A lone tryptophan stands out among the loops of this site on UDP-N-acetylbillosamine's transferring enzyme, UDP-N-acetylbacillosamine N-acetyltransferase, the target of a 73-residue minibinder.

Target sequence: MKNKLLIIGANGHGKVVADIALKMGKWQSIAFLDDNENIKVSLGIEVIGKSDEAFAYIDDCDIFVGIGNNAIRKKLQESLELKGASIPKLIHPNSVIGEQVEVESGTVIMAGVVINCCTKIGKGCIINTGATIDHDNLIEDFVHLSPGVHLAGTVKVGKGTWLGIGSVVSNNVNITCRCIVGAGAVVVKDINQTGTYVGIPSKKID

Starting binder: SSSLASIDFDGLSEFEAIMLFHRFVVKEPDSVTDEEIVEMLRKRPNLQKTFLELFGENEENPKAARIVRKLQQ

Folding the sequences together gives this model.
Amino acid sequence: MKNKLLIIGANGHGKVVADIALKMGKWQSIAFLDDNENIKVSLGIEVIGKSDEAFAYIDDCDIFVGIGNNAIRKKLQESLELKGASIPKLIHPNSVIGEQVEVESGTVIMAGVVINCCTKIGKGCIINTGATIDHDNLIEDFVHLSPGVHLAGTVKVGKGTWLGIGSVVSNNVNITCRCIVGAGAVVVKDINQTGTYVGIPSKKID
Amino acid sequence: SSSLASIDFDGLSEFEAIMLFHRFVVKEPDSVTDEEIVEMLRKRPNLQKTFLELFGENEENPKAARIVRKLQQ
Repeated sequence: MKNKLLIIGANGHGKVVADIALKMGKWQSIAFLDDNENIKVSLGIEVIGKSDEAFAYIDDCDIFVGIGNNAIRKKLQESLELKGASIPKLIHPNSVIGEQVEVESGTVIMAGVVINCCTKIGKGCIINTGATIDHDNLIEDFVHLSPGVHLAGTVKVGKGTWLGIGSVVSNNVNITCRCIVGAGAVVVKDINQTGTYVGIPSKKID
Repeated sequence: SSSLASIDFDGLSEFEAIMLFHRFVVKEPDSVTDEEIVEMLRKRPNLQKTFLELFGENEENPKAARIVRKLQQ
């Protein structure tokens, strides 16, 4: 644990990430890195350079990727890991985390999230505002559960999958990697093919 | 706008390329056309490879998906 935190990405998602980091109270200072030179301050927090400058700070700072796109976040986090960066997990103090829950580095857990016992959450995930994850889930790396997503017990979500705002998943459903599940969709069966799924009940549209 | 004209693509690291793709494909998609990005990538195999590794599978971003389809034709 370093005394300083650098967040890559000073836009909407990055601001929420920074707000959580402030509420955790674990860092003496927080700064952003962003490639838009016109952004000097975001959420009252200074932008101190471009994103590739993160590599110069590896020994002095914790570094977190505050970018919403799953593929970009994955590539950036993996590049930083390869160079030995210290990448924390960010957990909003008002989230509710059950016994024997595992959360890996680079994951952010937003306000109002409930995670029940024995669930495992991989690297670089976004567990967004008010989502609920019931018991014995496996959320693989670089998954995004949008605000208000509800997963029942024993669900598996494959790496890189994005569940849209307000979508829900029944017990014992397995969702493969790199799927997109539309806002408000109801998933009641396994999703075994990578693709985009929408509706009630959800159906593949591509 | 011709934002790409001011950029030295031959000097970019992989990390810089990823952030440039994030800017012009995800954050500011209207600042550069699909065709400008496709043309730039077709001239630069290493950048094209990075783009396809990043977006070449079921991609949520509509612009990235369109560019992938054009590159794979």

That tryptophan, Trp162, lay by the loop after the binder's fourth helix. The binder's second helix covered the target's Ile67, Ile72 and Leu76, between the target's acidic Asp35 and Asp52 and its basic Lys75. Nothing was measured in a laboratory: all structures and outcomes were computed. Each candidate was compared with the parent sequence, the best design up to that point.

## Candidate 1: Glu53Arg

Glu53, in the binder's fourth helix, formed a salt bridge with the target's Lys75. The model predicted that Glu53Arg greatly weakened the interface, and the parent was kept. No reliable pose emerged; placing a positive charge beside the lysine probably caused repulsion.

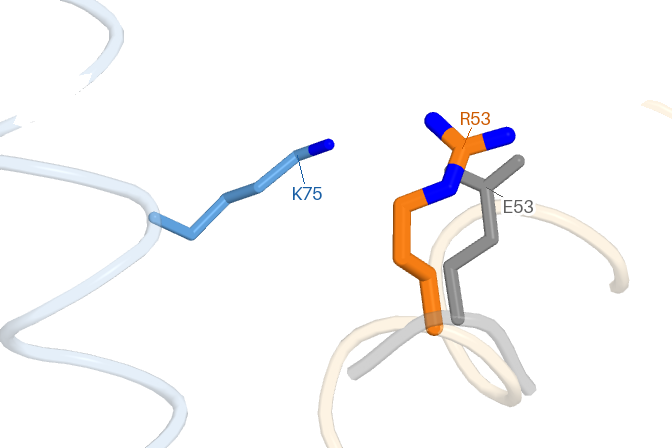
Glu53Arg overlaid on the parent's pose near Lys75, with the old side chain gray, the new one orange and target residues blue. Each close-up shows one of several predicted models, with close polar atoms joined by dashes; the description keeps to bonds found in a majority of the models.

## Candidate 2: Pro29Glu

Pro29, in a binder loop, had no steady contact with the target. The predicted effect of Pro29Glu on binding was strongly favorable, and this became the parent sequence. Glu29 packed against the target's Asn36 and hydrogen-bonded to it. That bond may have helped, as may freeing the loop from proline's rigidity.

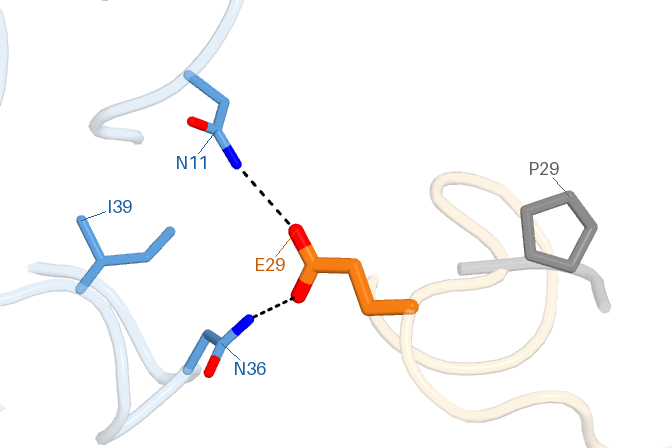
Pro29Glu near the target's Asn11, Asn36 and Ile39, with the old binder overlaid on the new pose.

## Candidate 3: Glu60Gln

The binder's loop residue Glu60 rested against the target's Asn69, Trp162 and Ile180. Predicted affinity stayed about level with Glu60Gln, which was not adopted. Glutamine lost Asn69 but kept the other contacts, suggesting that shape mattered more than charge in this pose.

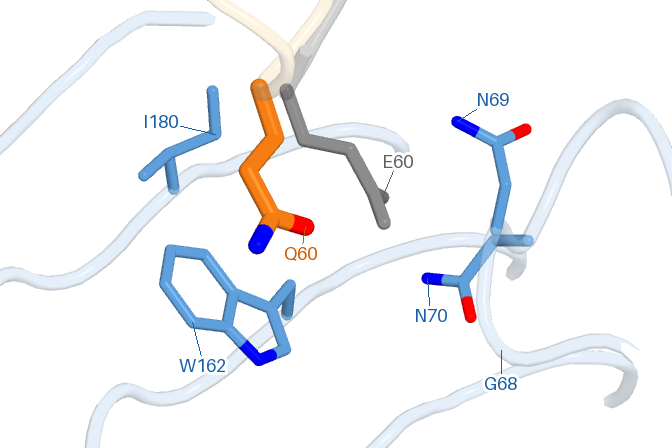
Glu60Gln beside the target's Asn69, Trp162 and Ile180.

## Candidate 4: Glu53Asp

In the current parent, the binder's Glu53 no longer touched the target steadily. Under Glu53Asp, the modelled interaction was essentially unaffected, and the parent stood. Aspartate made no steady contact either. Unlike arginine, it preserved the negative charge, which may explain the tolerance.

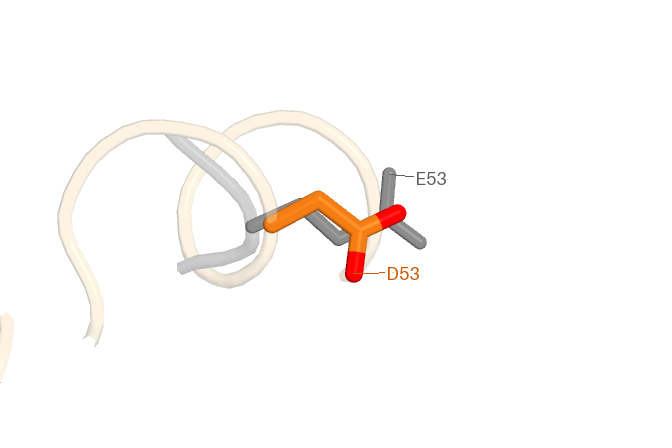
Glu53Asp, with no target residue close enough to draw.

## Candidate 5: Asn61Tyr

Asn61, in a binder loop, only grazed the target's Asn69. The model predicted a much weaker interface for Asn61Tyr, so it was dropped. Tyrosine packed against Asn69 and the binder's Glu53 regained its salt bridge, but the binder's Asn58 lost contact with the target's Thr194 and backbone hydrogen bonds to Arg178 and Gly195. The bulky ring may have displaced the loop.

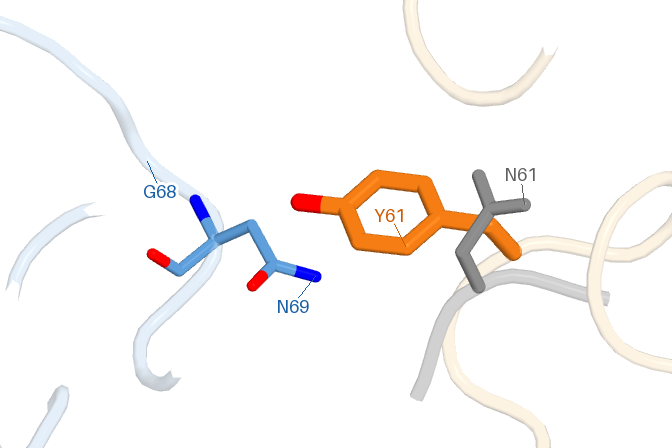
Asn61Tyr beside the target's Gly68 and Asn69.

## Candidate 6: Arg23Pro

Arg23, in the binder's second helix, brushed the target's Asp35 and Asn36. The computed effect of Arg23Pro on binding was severely detrimental, and it was discarded. The model found no dependable pose. Proline lacks the backbone hydrogen a helix needs and probably distorted this one, though losing a positive charge near Asp35 could also have mattered.

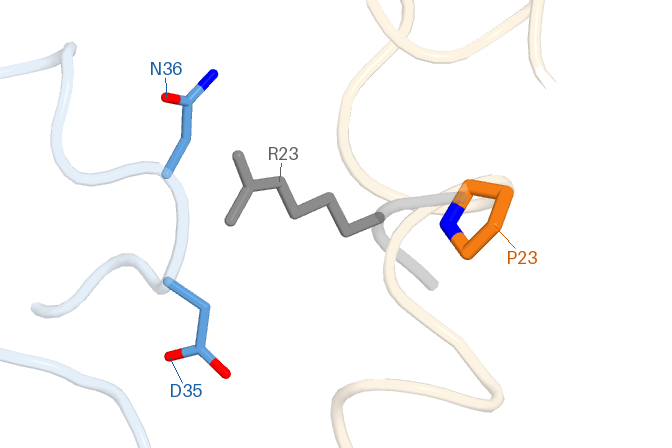
Arg23Pro overlaid on the parent's pose near the target's Asp35 and Asn36.

## Candidate 7: His22Asn

His22, also in the second helix, lay against the target's Ile67 and Ile72. Predicted affinity hardly moved with His22Asn, and the parent was retained. The smaller asparagine kept only Ile72, so reaching Ile67 from here appeared dispensable.

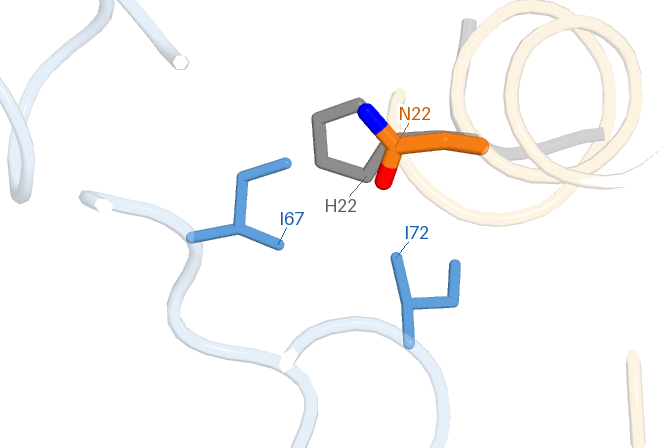
His22Asn beside the target's Ile67 and Ile72.

## Candidate 8: Arg23Tyr/Glu57Lys/Glu60Phe

The binder's Arg23 lightly touched the target's Asp35 and Asn36, its loop residue Glu57 formed a salt bridge with the target's Arg178, and its Glu60 met the target's Asn69, Trp162 and Ile180. Under Arg23Tyr/Glu57Lys/Glu60Phe, the modelled interaction was heavily disfavored, and none was kept. No credible pose remained. Lysine facing Arg178 could have been repelled, or either ring could have crowded its neighbors, but the causes could not be separated.

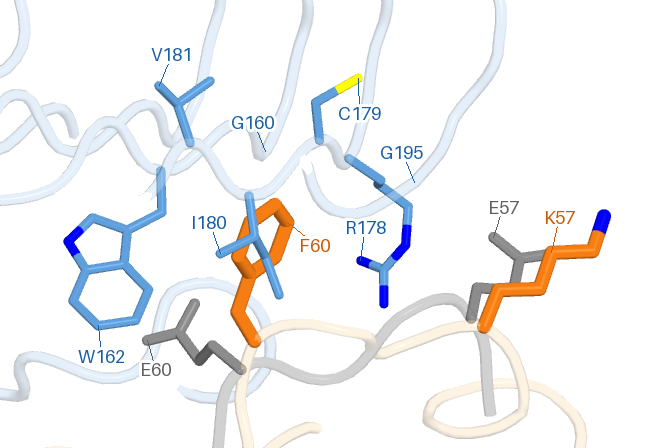
Glu57Lys and Glu60Phe overlaid on the parent's pose near the target's Trp162, Arg178 and Ile180.

## Candidate 9: Lys27Gln/Leu54Val/Glu59Gln

Lys27, in the binder's second helix, touched the target's Asn11. Leu54, in the fourth, packed against the target's Ala71, Ile72 and Lys75, and the binder's loop residue Glu59 hydrogen-bonded to the target's Asn69. The model predicted that Lys27Gln/Leu54Val/Glu59Gln strengthened the interface, making this the parent sequence.

Gln27 hydrogen-bonded to Asn11, Val54 kept leucine's partners, and Gln59 merely skimmed the target's Ile180, Thr196 and Asp206. Elsewhere, the binder's Ser13 gained a hydrogen bond to the target's Asp52 and its Phe15 reached the target's Leu80, while its Asn58 let go of Arg178 and Thr194. The binder seemed to have settled differently, and no single replacement could be credited.

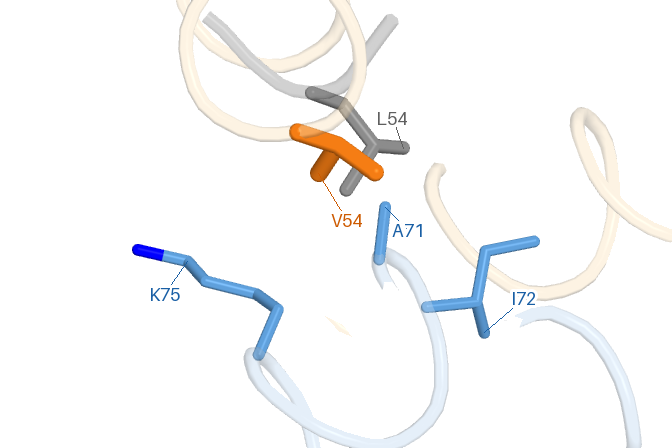
Leu54Val against the target's Ala71, Ile72 and Lys75.

## Candidate 10: Glu60Gln

The binder's Glu60 now packed against the target's Asn69, Asn70 and Trp162 and hydrogen-bonded to the backbone of Asn70 and Ala71. The predicted effect of Glu60Gln on binding was detrimental this time, and glutamate stayed. Glutamine lay against Trp162 and Ile180 without those bonds. A carboxylate accepts bonds from backbone amides well, which probably explains why a once neutral replacement became costly after those bonds had formed.

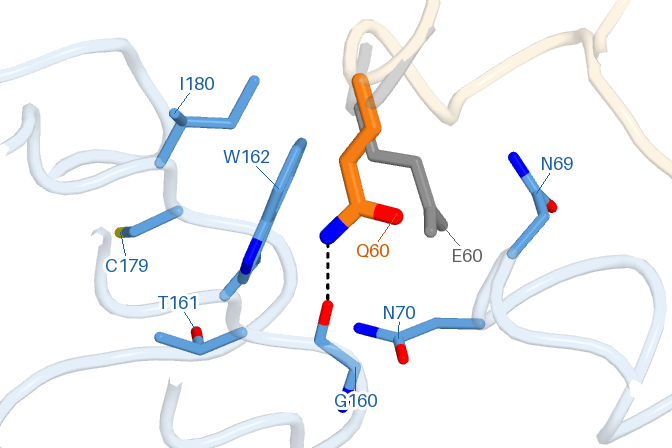
Glu60Gln near the target's Asn69, Asn70, Trp162 and Ile180.

## Candidate 11: Phe15His

Phe15, in the binder's second helix, nestled among the target's Ser51, Asp52, Phe55, Leu76, Ser79 and Leu80. Predicted affinity fell with Phe15His, which was set aside. Histidine hydrogen-bonded to Ser51 and the Asp52 backbone but left the hydrophobic residues, and the binder's Ser13 lost its bond to Asp52. The new polar contacts apparently could not repay the lost burial.

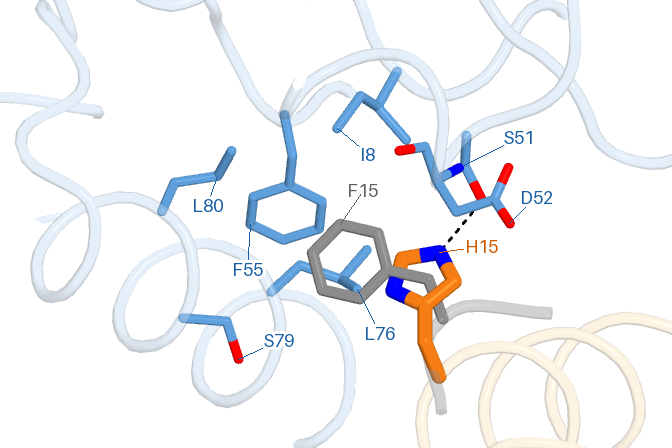
Phe15His among the target's Ser51, Asp52, Phe55, Leu76 and Leu80.

## Candidate 12: Phe55Ser

The binder's own Phe55, in its fourth helix, packed against the target's Ile72. Under Phe55Ser, the modelled interaction was strongly disfavored, and the parent stood. Serine made no steady contact. The binder's Phe21 and Val26 came onto Ile72, its Met19 traded the target's Ile67 for Leu76, and its Ser13 lost the Asp52 bond. Such widespread shifts suggested that the ring also braced the binder's helices.

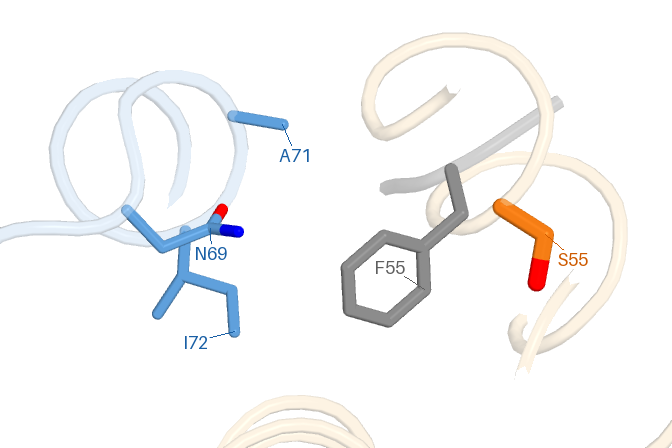
The binder's Phe55Ser near the target's Asn69, Ala71 and Ile72.

## Candidate 13: Phe15Met

The binder's Phe15 again started in the pocket around the target's Phe55 and Leu76. The model predicted that Phe15Met left the interface about as strong, and phenylalanine was retained. Methionine missed Ser79 and Leu80 but, unlike histidine, held Phe55 and Leu76. The pocket seemed to need hydrophobic bulk more than a ring.

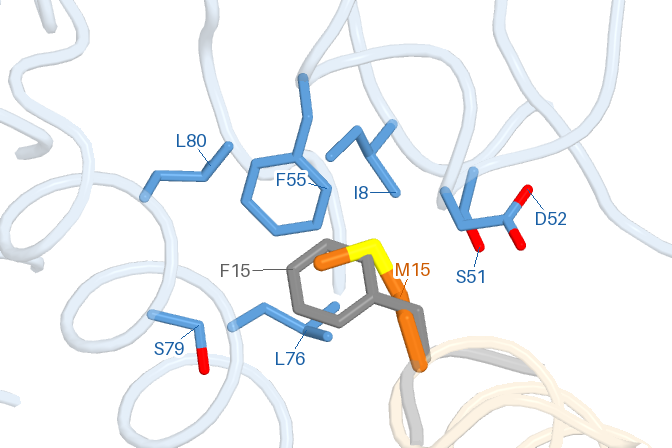
Phe15Met among the target's Ser51, Asp52, Phe55 and Leu76.

## Candidate 14: Ser1Gly

Ser1, at the binder's amino terminus, made only glancing contact with the target's Asn38. The computed effect of Ser1Gly on binding was neutral, and it was not carried forward. Glycine had no steady contact, consistent with a terminus that contributed little.

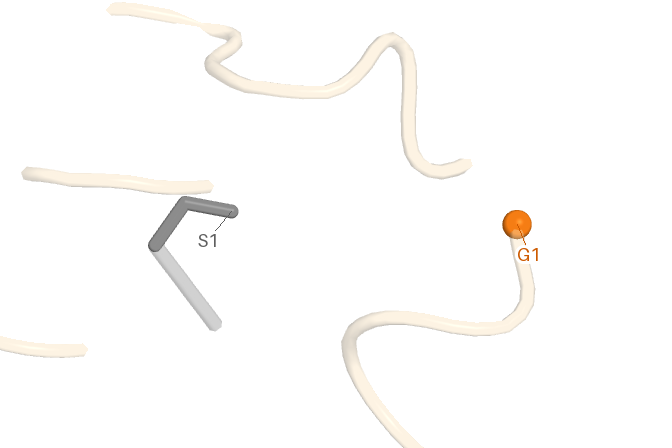
Ser1Gly, with the old binder overlaid on the new pose and no target residue close enough to draw.

## Candidate 15: Glu14Leu

Glu14, in the binder's second helix, formed a salt bridge with the target's Lys75. Predicted affinity dropped with Glu14Leu, so the parent was kept. Leucine still packed against the lysine but could not pair with its charge, the likely cost. The binder's Val54 also lost the target's Ile72.

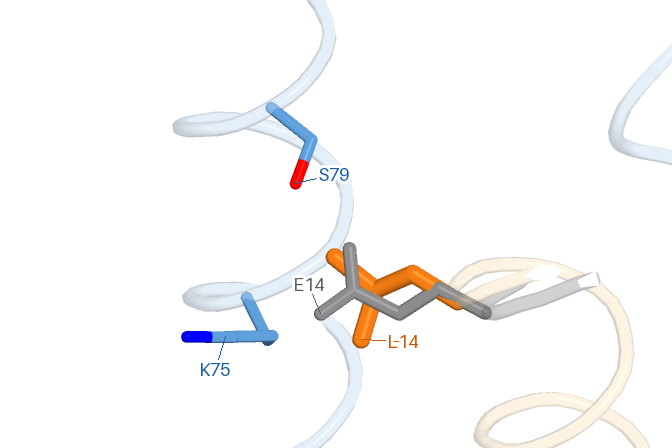
Glu14Leu beside the target's Lys75 and Ser79.

## Candidate 16: Glu16Gly

Glu16, in the same binder helix, pressed against the target's Asp52, its negative charge close to both that residue and Asp35. Under Glu16Gly, the modelled interaction was favored, and the replacement was adopted. Glycine only brushed Asp35 and Ser51, while the binder's Ser13 and Met19 gained packing against the target's Asp52 and Asp34, respectively. Relief of repulsion probably outweighed glycine's poor helix propensity.

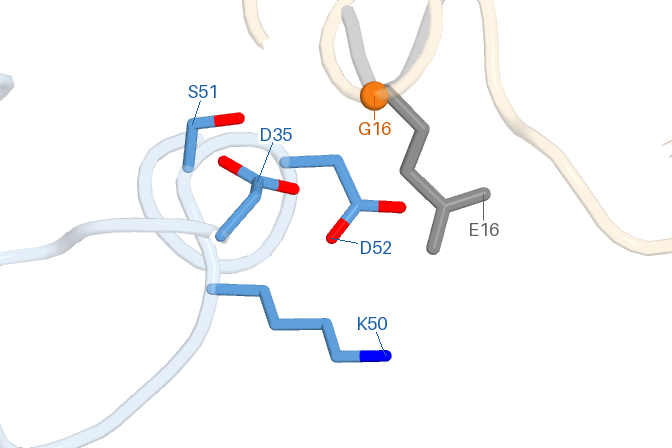
Glu16Gly near the target's Asp35, Ser51 and Asp52.

## The final design and the site

The best design carried Glu16Gly/Lys27Gln/Pro29Glu/Leu54Val/Glu59Gln and was predicted to bind far better than the start, with a confidently modelled interface.

Final binder: SSSLASIDFDGLSEFGAIMLFHRFVVQEEDSVTDEEIVEMLRKRPNLQKTFLEVFGENQENPKAARIVRKLQQ

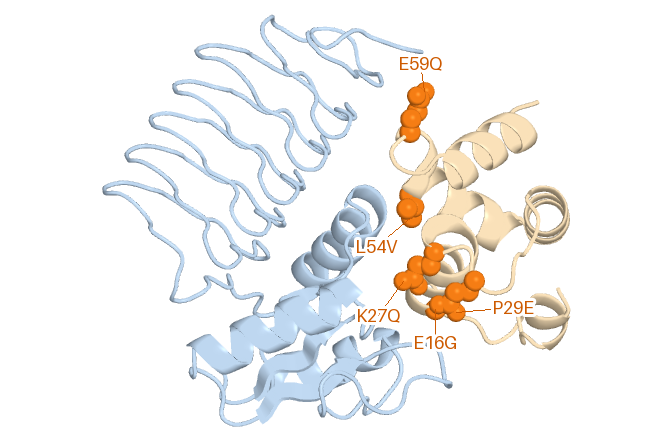
The final complex, with the target pale blue, the binder pale orange and the changed side chains as orange spheres.

The predictions favored a hydrophobic center: phenylalanine or methionine at binder position 15 against the target's Phe55 and Leu76, and phenylalanine at binder position 55 against Ile72. The binder's Ile18 and Met19, never varied, and its Val54 completed that surface.

Around it, they favored acids at binder positions 14 and 53 facing the target's Lys75, glutamate at 60 for the target's Asn70 and Ala71 backbone, and removal of the acid at 16 beside the target's Asp35 and Asp52. Glutamate at 29 helped, although its Asn36 contact was absent from the final model, and the bond from Gln27 to the target's Asn11 came only within a combined change. Binder positions 1 and 22 tolerated smaller residues.

The predictions argued against arginine at binder position 53, proline at 23 and tyrosine at 61, and against polar substitutes for the phenylalanines at 15 and 55.